User: The target is the IrrE N-terminal-like domain-containing protein, from Bacteria, and the binder is a 76-residue minibinder.
Target sequence: MTSVQDTAEIIKIKVFLEAIGIKLIPKTLPDSTFLRGLDLGPDIVYVDFEKMKYPGDILHEAGHIAVTMPSDRKLIGSIAMPEGWPTQGDEIAAMLWSFAAAKHLDLPLEFVFHPNGYKGNSAWLIDNFRNKAYIGLPLLEWYGMALSEQKAAAANKQPFPFMQSWMRE
Starting binder, the first parent sequence: DEDAFEKLIEEVERLLKKMEEDGDFEEFREKAVSVIKRFLEEVDDEEKAIIAQIILIMVENGNIKQLKFFLDLLKR

Computed backbone of the complex, before any changes:
Amino acid sequence: MTSVQDTAEIIKIKVFLEAIGIKLIPKTLPDSTFLRGLDLGPDIVYVDFEKMKYPGDILHEAGHIAVTMPSDRKLIGSIAMPEGWPTQGDEIAAMLWSFAAAKHLDLPLEFVFHPNGYKGNSAWLIDNFRNKAYIGLPLLEWYGMALSEQKAAAANKQPFPFMQSWMRE
Amino acid sequence: DEDAFEKLIEEVERLLKKMEEDGDFEEFREKAVSVIKRFLEEVDDEEKAIIAQIILIMVENGNIKQLKFFLDLLKR
């Protein structure tokens, strides 16, 4: 019997994440996780497919891993992880990262920015993205992961939502 | 910088709520710009400096819905 983890969208996400070094691993999770049915490890997204409500949240969680400094990424899920993670910058950067991932995978933006996300602001966020209003893009630029149109043109590179790197270095 | 950044976010939110009550956008803009620029003069954390600059632009342009969303995203 086919399960949620065998959908075309989940297969696309799994292949993409593995290509950039993030594993997607099925796991039974407690109800206490920050996002229902999702948890994080070092370069791992754990998914409880029976509890997860919005599959696009996989990309949001992968975004938190991707925008985290390598030295901290290996600590994710351990007691040694610095308190206060994700930082305010990480939250903003992960949002933009998940948009770039949705575009890269040719997924509907509503898959990641679903109606119950962002306190009901998903439709408004999608409108912003469609108008190239990329709230917080200077953070991804500072992380070395993306470029504005102006900086990309000056460097003869592709601008955001094209990612110069999918993982923060 | 962490305490100063948290105080910045709180003060901008307070000024925004006041503006929503009395409708005085220009007073909000003047006071918020002043508070943000003072933070930028003292901040050493580049990430926090970038975030404050993004907030400053939203305030100056009157992008209130973007500002409210952005401030809310900054809360843990």
Everything here, structures and outcomes alike, is computed: binding is predicted from a model's interface score, and nothing has been measured. The first variant carries three swaps: Phe5 to Gly, Ile50 to Tyr and Asp72 to Ser. In the parent sequence, Phe5 on helix 1 rests on the target's Gln88, Ile50 on helix 3 sits among its Pro138, Leu139 and Trp142, and Asp72 on helix 4 forms a salt bridge with its Lys119. Are these swaps predicted to favour or disfavour binding?

Advisor: They disfavour it, by a large predicted margin, and the parent sequence stays. The model no longer settles on a trustworthy docked arrangement, so there are no new contacts to read. Serine has no charge to offer Lys119 and glycine has no side chain to cover Gln88, which may contribute, but the three effects can't be separated.

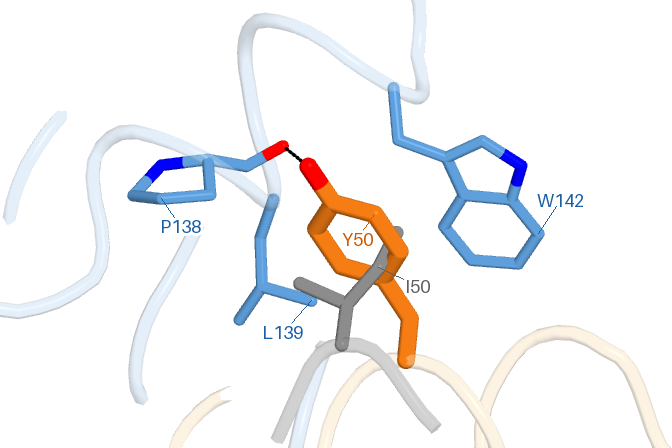
Ile50 to Tyr near the target's Pro138, Leu139 and Trp142, with the old side chain in grey, the new one in orange and the target's residues in blue. Only one of the repeated predictions is pictured each time, with dashes for its possible hydrogen bonds; a bond that most other predictions lack is treated as absent in the text.

User: Next, Glu47 to Met, Ile54 to Phe and Phe69 to Leu. Glu47, on helix 3, hydrogen-bonds to the target's Thr87 and to the backbone of Gly89, and also lies against Gly89 and Trp142. Ile54, further along that helix, touches Gly136 and Pro138. Phe69, on helix 4, fills a space lined by Met95, Tyr118, Asn121, Trp124 and Leu125. If you tried all three, what would you anticipate for predicted binding?

Advisor: A steep predicted decline, so the parent sequence is unchanged. Again the model gives no dependable placement of the binder. Methionine can't replace the hydrogen bonds of Glu47's carboxylate, which is a plausible part of the loss, though the other two swaps may matter as much.

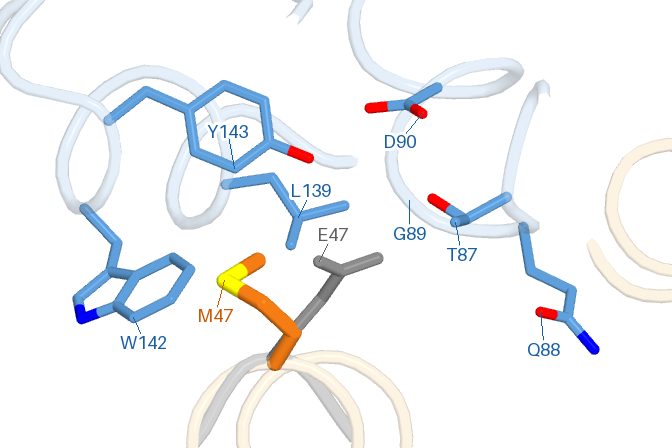
Glu47 to Met, laid onto the earlier design's pose, near the target's Thr87, Gln88, Gly89, Asp90, Leu139, Trp142 and Tyr143.

User: Would Ile50 to Met together with Leu74 to Ser strengthen the predicted grip? Ile50 has the Pro138, Leu139 and Trp142 contacts already described, and Leu74, near the end of helix 4, covers the target's Gln88 and Ile92.

Advisor: No, the predicted grip weakens, though less drastically than in the first two variants. The parent sequence stays. Met50 keeps all three of its neighbours, while Ser74 still meets Gln88 but loses Ile92. Elsewhere, Glu47 gives up both hydrogen bonds and ends up near the target's Asp90, a like charge. Serine is probably too small and polar to cover Ile92, but the pair was tested together, so Met50 isn't cleared.

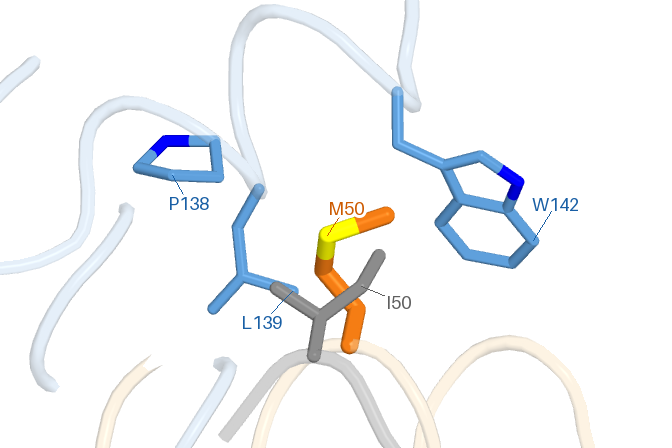
Ile50 to Met near the target's Pro138, Leu139 and Trp142.

User: Now two neighbouring helix 4 positions: Phe70 to Arg and Leu73 to Val. Phe70 touches the target's Ile92 and Ile135, and Leu73 touches Ile92 and Met95. Is this pair predicted to favour or disfavour binding?

Advisor: It strongly disfavours binding in the prediction, and the parent sequence carries on as it was. No reliable interface comes back from the model. A likely reason is that arginine brings a charge to a spot facing two isoleucines. Valine is also smaller than leucine, and its share of the loss is unknown.

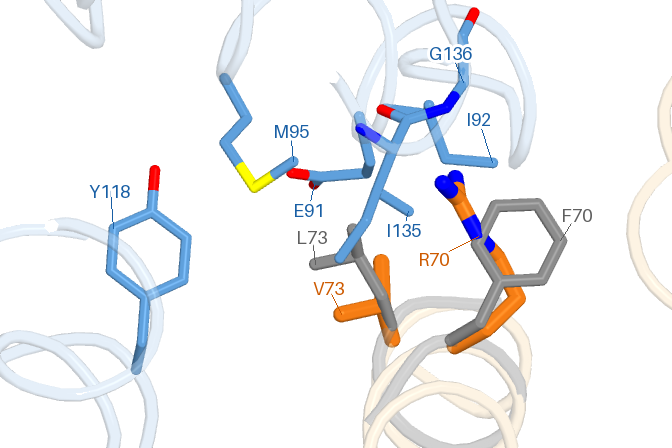
Leu73 to Val and Phe70 to Arg, laid onto the earlier design's pose, near the target's Glu91, Ile92, Met95, Tyr118, Ile135 and Gly136.

User: What would you anticipate for predicted binding from Ile54 to Phe, Lys65 to Val and Asp72 to Glu? Ile54 touches Gly136 and Pro138, Lys65 at the start of helix 4 lies along the target's Trp124, and Asp72 pairs with Lys119.

Advisor: A large predicted decline; the parent sequence is kept. Phe54 shifts to Ile135, Val65 hardly reaches Trp124, and Glu72 makes only slight contact with Lys119 and Asn121. Phe69 also loses Met95 and Tyr118. Glu72 has the same charge as aspartate but a longer side chain, so charge alone doesn't seem to preserve the salt bridge. Which swap does the most harm is unclear.

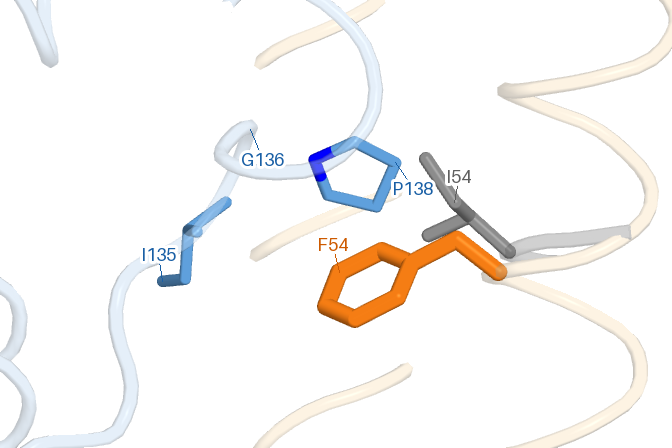
Ile54 to Phe near the target's Ile135, Gly136 and Pro138.

User: Would Glu47 to Pro and Ile50 to Thr strengthen the predicted hold? Both are on helix 3: Glu47 with its hydrogen bonds to Thr87 and the Gly89 backbone, Ile50 against Pro138, Leu139 and Trp142.

Advisor: No, the hold is predicted to be far weaker, and the parent sequence remains. The model finds no convincing docked arrangement. Proline commonly disrupts a helix, and here it would sit in the middle of one that faces the target, so the helix itself may suffer. Threonine is also more polar than isoleucine, and the two effects stay entangled.

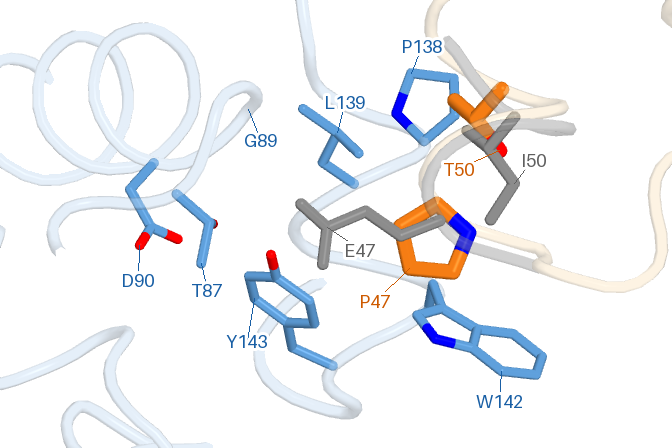
Glu47 to Pro and Ile50 to Thr near the target's Thr87, Gly89, Asp90, Pro138, Leu139, Trp142 and Tyr143.

User: Comment on Glu47 to Tyr, Lys65 to Ile and Leu74 to Thr. Glu47 and Lys65 have the roles already given, and Leu74 covers Gln88 and Ile92. Does the prediction favour them?

Advisor: It disfavours them heavily, so the parent sequence stands. Yet many contacts survive: Tyr47 keeps both hydrogen bonds and adds Leu139, and Ile65 still lies on Trp124. Thr74 holds Gln88, partly through a backbone hydrogen bond, but loses Ile92. Phe5 and Ile51 both come away from Gln88, and Leu73 from Met95. The contacts don't fully explain so large a drop.

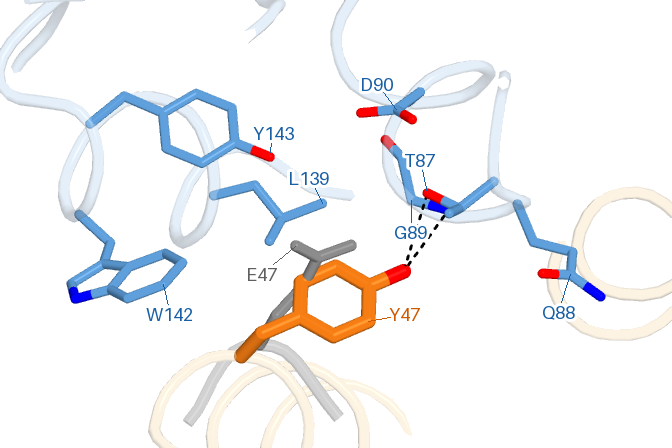
Glu47 to Tyr near the target's Thr87, Gln88, Gly89, Asp90, Leu139, Trp142 and Tyr143.

User: If you tried Ile51 to Phe with Phe69 to Trp, what would you anticipate for predicted binding? Ile51, on helix 3, touches Gln88 and Leu139; Phe69 has its space among Met95, Tyr118, Asn121, Trp124 and Leu125.

Advisor: A severe predicted decline, leaving the parent sequence in place. Phe51 actually gains neighbours, reaching Gln88, Gly89, Ile92 and Leu139. Trp69 reaches Lys119 but loses Met95 and Trp124, and Glu47 loses both hydrogen bonds. The larger rings may push the helices out of register with the target, though neither swap can be blamed alone.

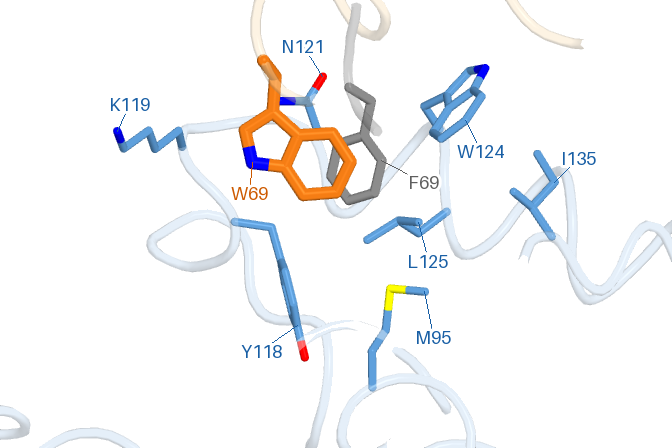
Phe69 to Trp near the target's Met95, Tyr118, Lys119, Asn121, Trp124, Leu125 and Ile135.

User: Would Gln66 to Arg and Leu73 to Met strengthen the predicted grip? Both are on helix 4. Gln66 lies on the target's Trp124 and hydrogen-bonds to Asn128, while Leu73 touches Ile92 and Met95.

Advisor: Yes, the predicted grip improves, and this variant becomes the new parent sequence. Arg66 keeps Trp124 and the Asn128 hydrogen bond and adds Ile135. Met73 keeps Ile92 and Met95 and adds Glu91 and Tyr118. Both new side chains are longer, which probably helps them reach more of the target, even though Phe5 and Ile51 lose Gln88. The credit belongs to the pair.

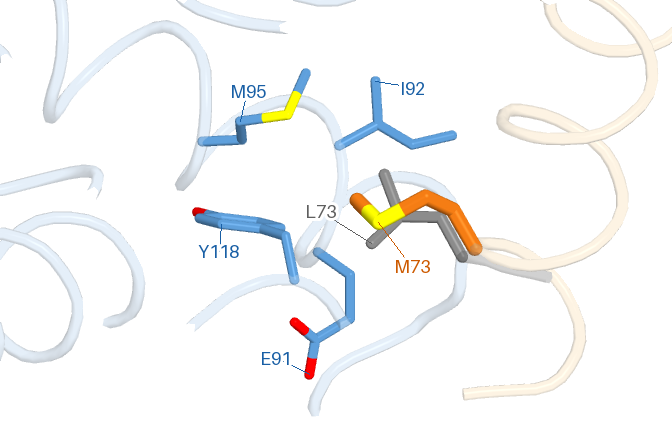
Leu73 to Met near the target's Glu91, Ile92, Met95 and Tyr118.

User: From that new parent, take Lys65 to Phe and Leu74 to Tyr. Lys65 lies on Trp124, and Leu74 covers Gln88 and Ile92. Are they predicted to favour or disfavour binding?

Advisor: They disfavour it strongly in the prediction, and the parent sequence with Arg66 and Met73 is retained. Phe65 hardly meets Trp124. Tyr74 holds Gln88, including a backbone hydrogen bond, but loses Ile92. Glu47 also loses its bond to the Gly89 backbone, and Phe69 loses Met95. Tyrosine may be too bulky for position 74, but Phe65 could share the blame.

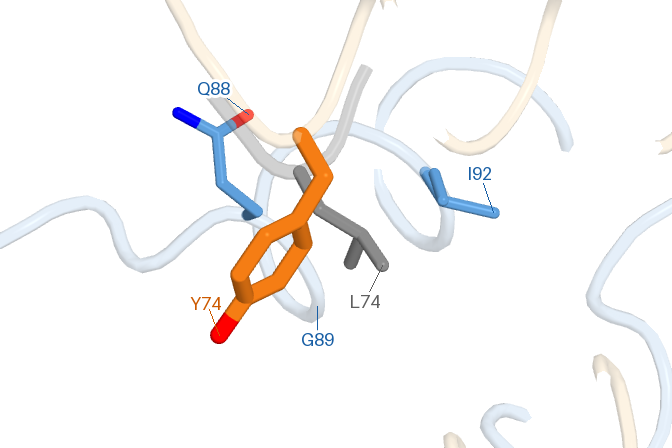
Leu74 to Tyr near the target's Gln88, Gly89 and Ile92.

User: What would you anticipate for predicted binding from Ile51 to Leu and Gln53 to Arg? In the current parent, Ile51 touches only Leu139, and Gln53, also on helix 3, has no steady contact with the target.

Advisor: An improvement, according to the prediction, and both swaps carry forward into the parent sequence. Leu51 keeps Leu139 and picks up Gln88 and Gly89, while Leu74 gains a backbone hydrogen bond to Gln88. Met73 loses Met95. Arg53 still has no steady target contact. Leucine, the same size as isoleucine but differently branched, may simply fit better here; what Arg53 adds, if anything, isn't visible.

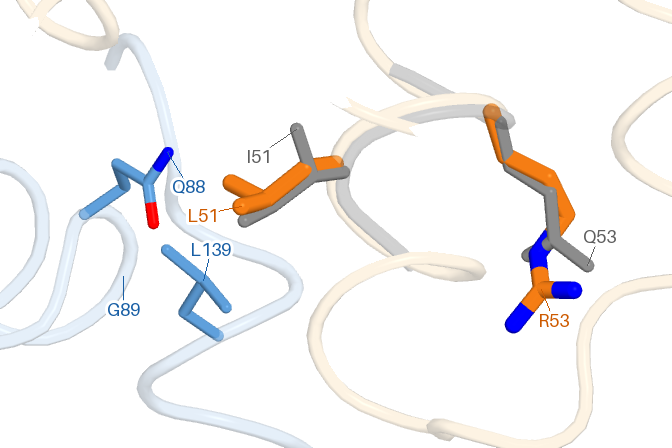
Ile51 to Leu and Gln53 to Arg near the target's Gln88, Gly89 and Leu139.

User: Would Glu47 to Met, Ile50 to Gly and Arg66 back to Gln strengthen the predicted hold? Glu47 keeps its hydrogen bonds but now also lies near the like-charged Asp90. Ile50 touches Pro138, Leu139 and Trp142, and Arg66 touches Trp124, Ile135 and Asn128.

Advisor: No, the prediction is a much weaker hold, so the parent sequence doesn't change. Met47 touches Trp142 and Tyr143 but has neither hydrogen bond, and Gly50 makes no steady contact. Gln66 keeps everything Arg66 had. Removing the isoleucine side chain probably leaves Pro138 and Leu139 poorly covered, with the loss of Glu47 a second candidate.

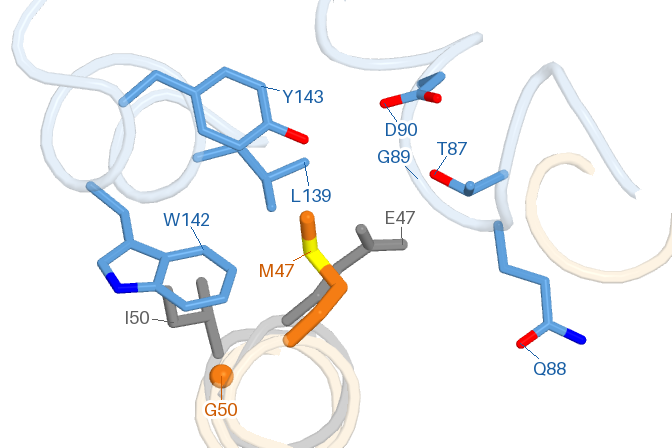
Glu47 to Met and Ile50 to Gly near the target's Thr87, Gln88, Gly89, Asp90, Leu139, Trp142 and Tyr143.

User: Comment on Lys65 to Trp, Asp72 to Trp and Arg76 to Tyr. Lys65 lies on Trp124, Asp72 pairs with Lys119, and Arg76, in the loop at the binder's end, hydrogen-bonds to the backbone of the target's Pro86. Are they predicted to favour binding?

Advisor: They are predicted to disfavour it, by a clear but not extreme margin, and the parent sequence stays. Trp65 still covers Trp124, and Trp72 lies on Tyr118 and Lys119. Tyr76 hardly meets Glu91 and loses the bond to Pro86. Trading Asp72's negative charge for a neutral ring gives up the salt bridge, a likely cost alongside the lost arginine bond.

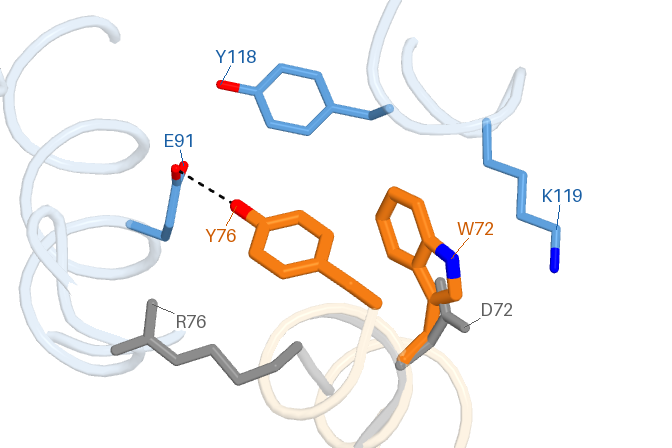
Arg76 to Tyr and Asp72 to Trp, with the old binder laid onto the new pose, near the target's Glu91, Tyr118 and Lys119.

User: If you tried Glu2 to Gln, Ile55 to Met and Phe70 to Leu, what would you anticipate for predicted binding? Glu2, on helix 1, only grazes Gln88. Ile55, on helix 3, has no steady target contact, and Phe70 touches Ile92 and Ile135.

Advisor: A predicted improvement, and all three swaps join the parent sequence. Gln2 now hydrogen-bonds to Gln88, a plausible gain between two polar side chains. Met55 still has no steady target contact, and Leu70 only grazes Ile92. Several contacts disappear: Leu51 with Leu139, Ile54 with Gly136 and Arg66 with Ile135. The contact changes are mixed, so the source of the gain remains uncertain.

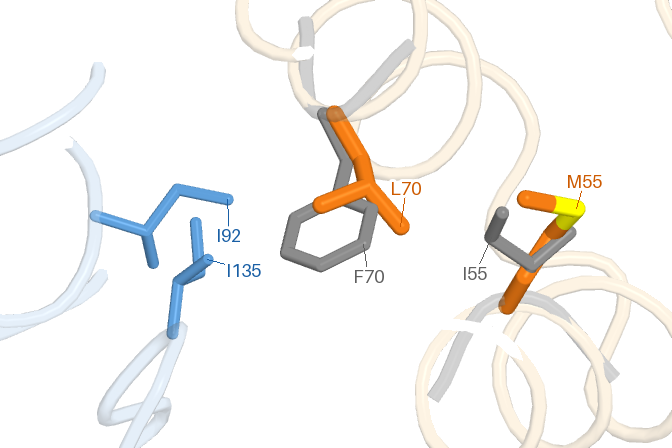
Phe70 to Leu and Ile55 to Met near the target's Ile92 and Ile135.

User: Would Glu6 to Ile, Glu46 to Asn and Ile50 to Arg strengthen the predicted grip? Glu6, on helix 1, hydrogen-bonds to Gln88. Glu46 lies on Trp142, and Ile50 touches Pro138, Leu139 and Trp142.

Advisor: No, the predicted grip is far weaker, and the parent sequence is kept. Ile6 has no steady contact, and Gln2 loses its hydrogen bond to Gln88 as well. Asn46 stays on Trp142, but Arg50 keeps only Trp142. A charged arginine is probably a poor match for Pro138 and Leu139, though the changes on helix 1 may also count.

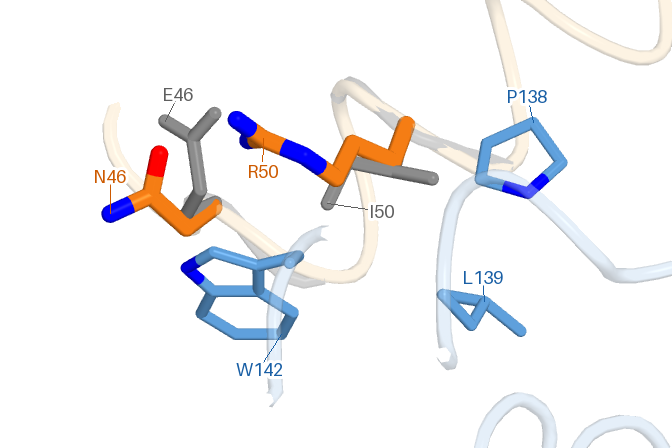
Ile50 to Arg and Glu46 to Asn near the target's Pro138, Leu139 and Trp142.

User: Then Glu6 to Gln and Lys65 to Leu. Glu6 hydrogen-bonds to Gln88, and Lys65 lies on Trp124. Do these favour or disfavour predicted binding?

Advisor: Neither: predicted binding stays about where it was, and the parent sequence is kept. Gln6 still hydrogen-bonds to Gln88, and Leu65 still covers Trp124. With both contacts preserved, a near-neutral result makes sense, although two small opposite effects could also cancel.

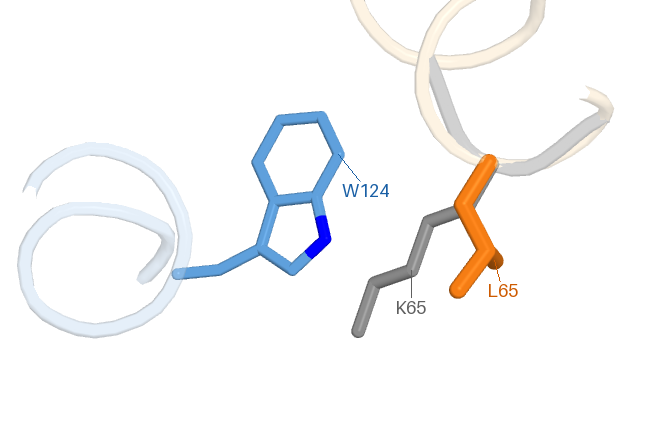
Lys65 to Leu near the target's Trp124.

User: Which sequence comes out best overall?

Advisor: The current parent sequence, predicted to bind far better than the starting one, with a confident modelled interface. It differs by Gln2, Leu51, Arg53, Met55, Arg66, Leu70 and Met73.
Best design: DQDAFEKLIEEVERLLKKMEEDGDFEEFREKAVSVIKRFLEEVDDEEKAILARIMLIMVENGNIKRLKFLLDMLKR

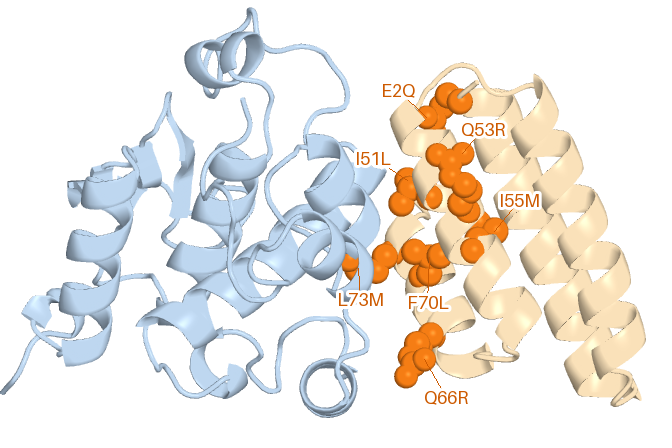
The whole final complex, with the target in pale blue, the binder in pale orange and the side chains that differ from the start as orange spheres.

User: So what does this target want from a binder?

Advisor: The predictions favour a mostly apolar face with a few well-placed polar contacts. On helix 3, isoleucine at 50 suits Pro138, Leu139 and Trp142: Tyr, Met, Thr, Gly and Arg all appear in weaker variants, always with other swaps. Glu47 is worth keeping for Thr87 and the Gly89 backbone, since Met, Pro and Tyr fare no better there. Leucine at 51 looks suitable, as does isoleucine at 54, where Phe appears only in failures.

On helix 4, the predictions favour phenylalanine at 69, leucine at 74, and a long, flexible methionine at 73. Position 70 accepts leucine, while arginine there comes with a large loss. Arg66 belongs to an improved pair, but its own benefit is unproven. Position 65 looks more forgiving, since leucine can replace lysine over Trp124 in a near-neutral pair. Asp72, facing Lys119, and Arg76, reaching the Pro86 backbone, are best left alone.

On helix 1, polar side chains at 2 and 6 suit Gln88. What to avoid, on these predictions, is charge against the Pro138 and Leu139 patch, proline within helix 3, and side chains at 74 that are small and polar or bulky. Because every variant combined swaps, these remain leanings, and single swaps would test them best.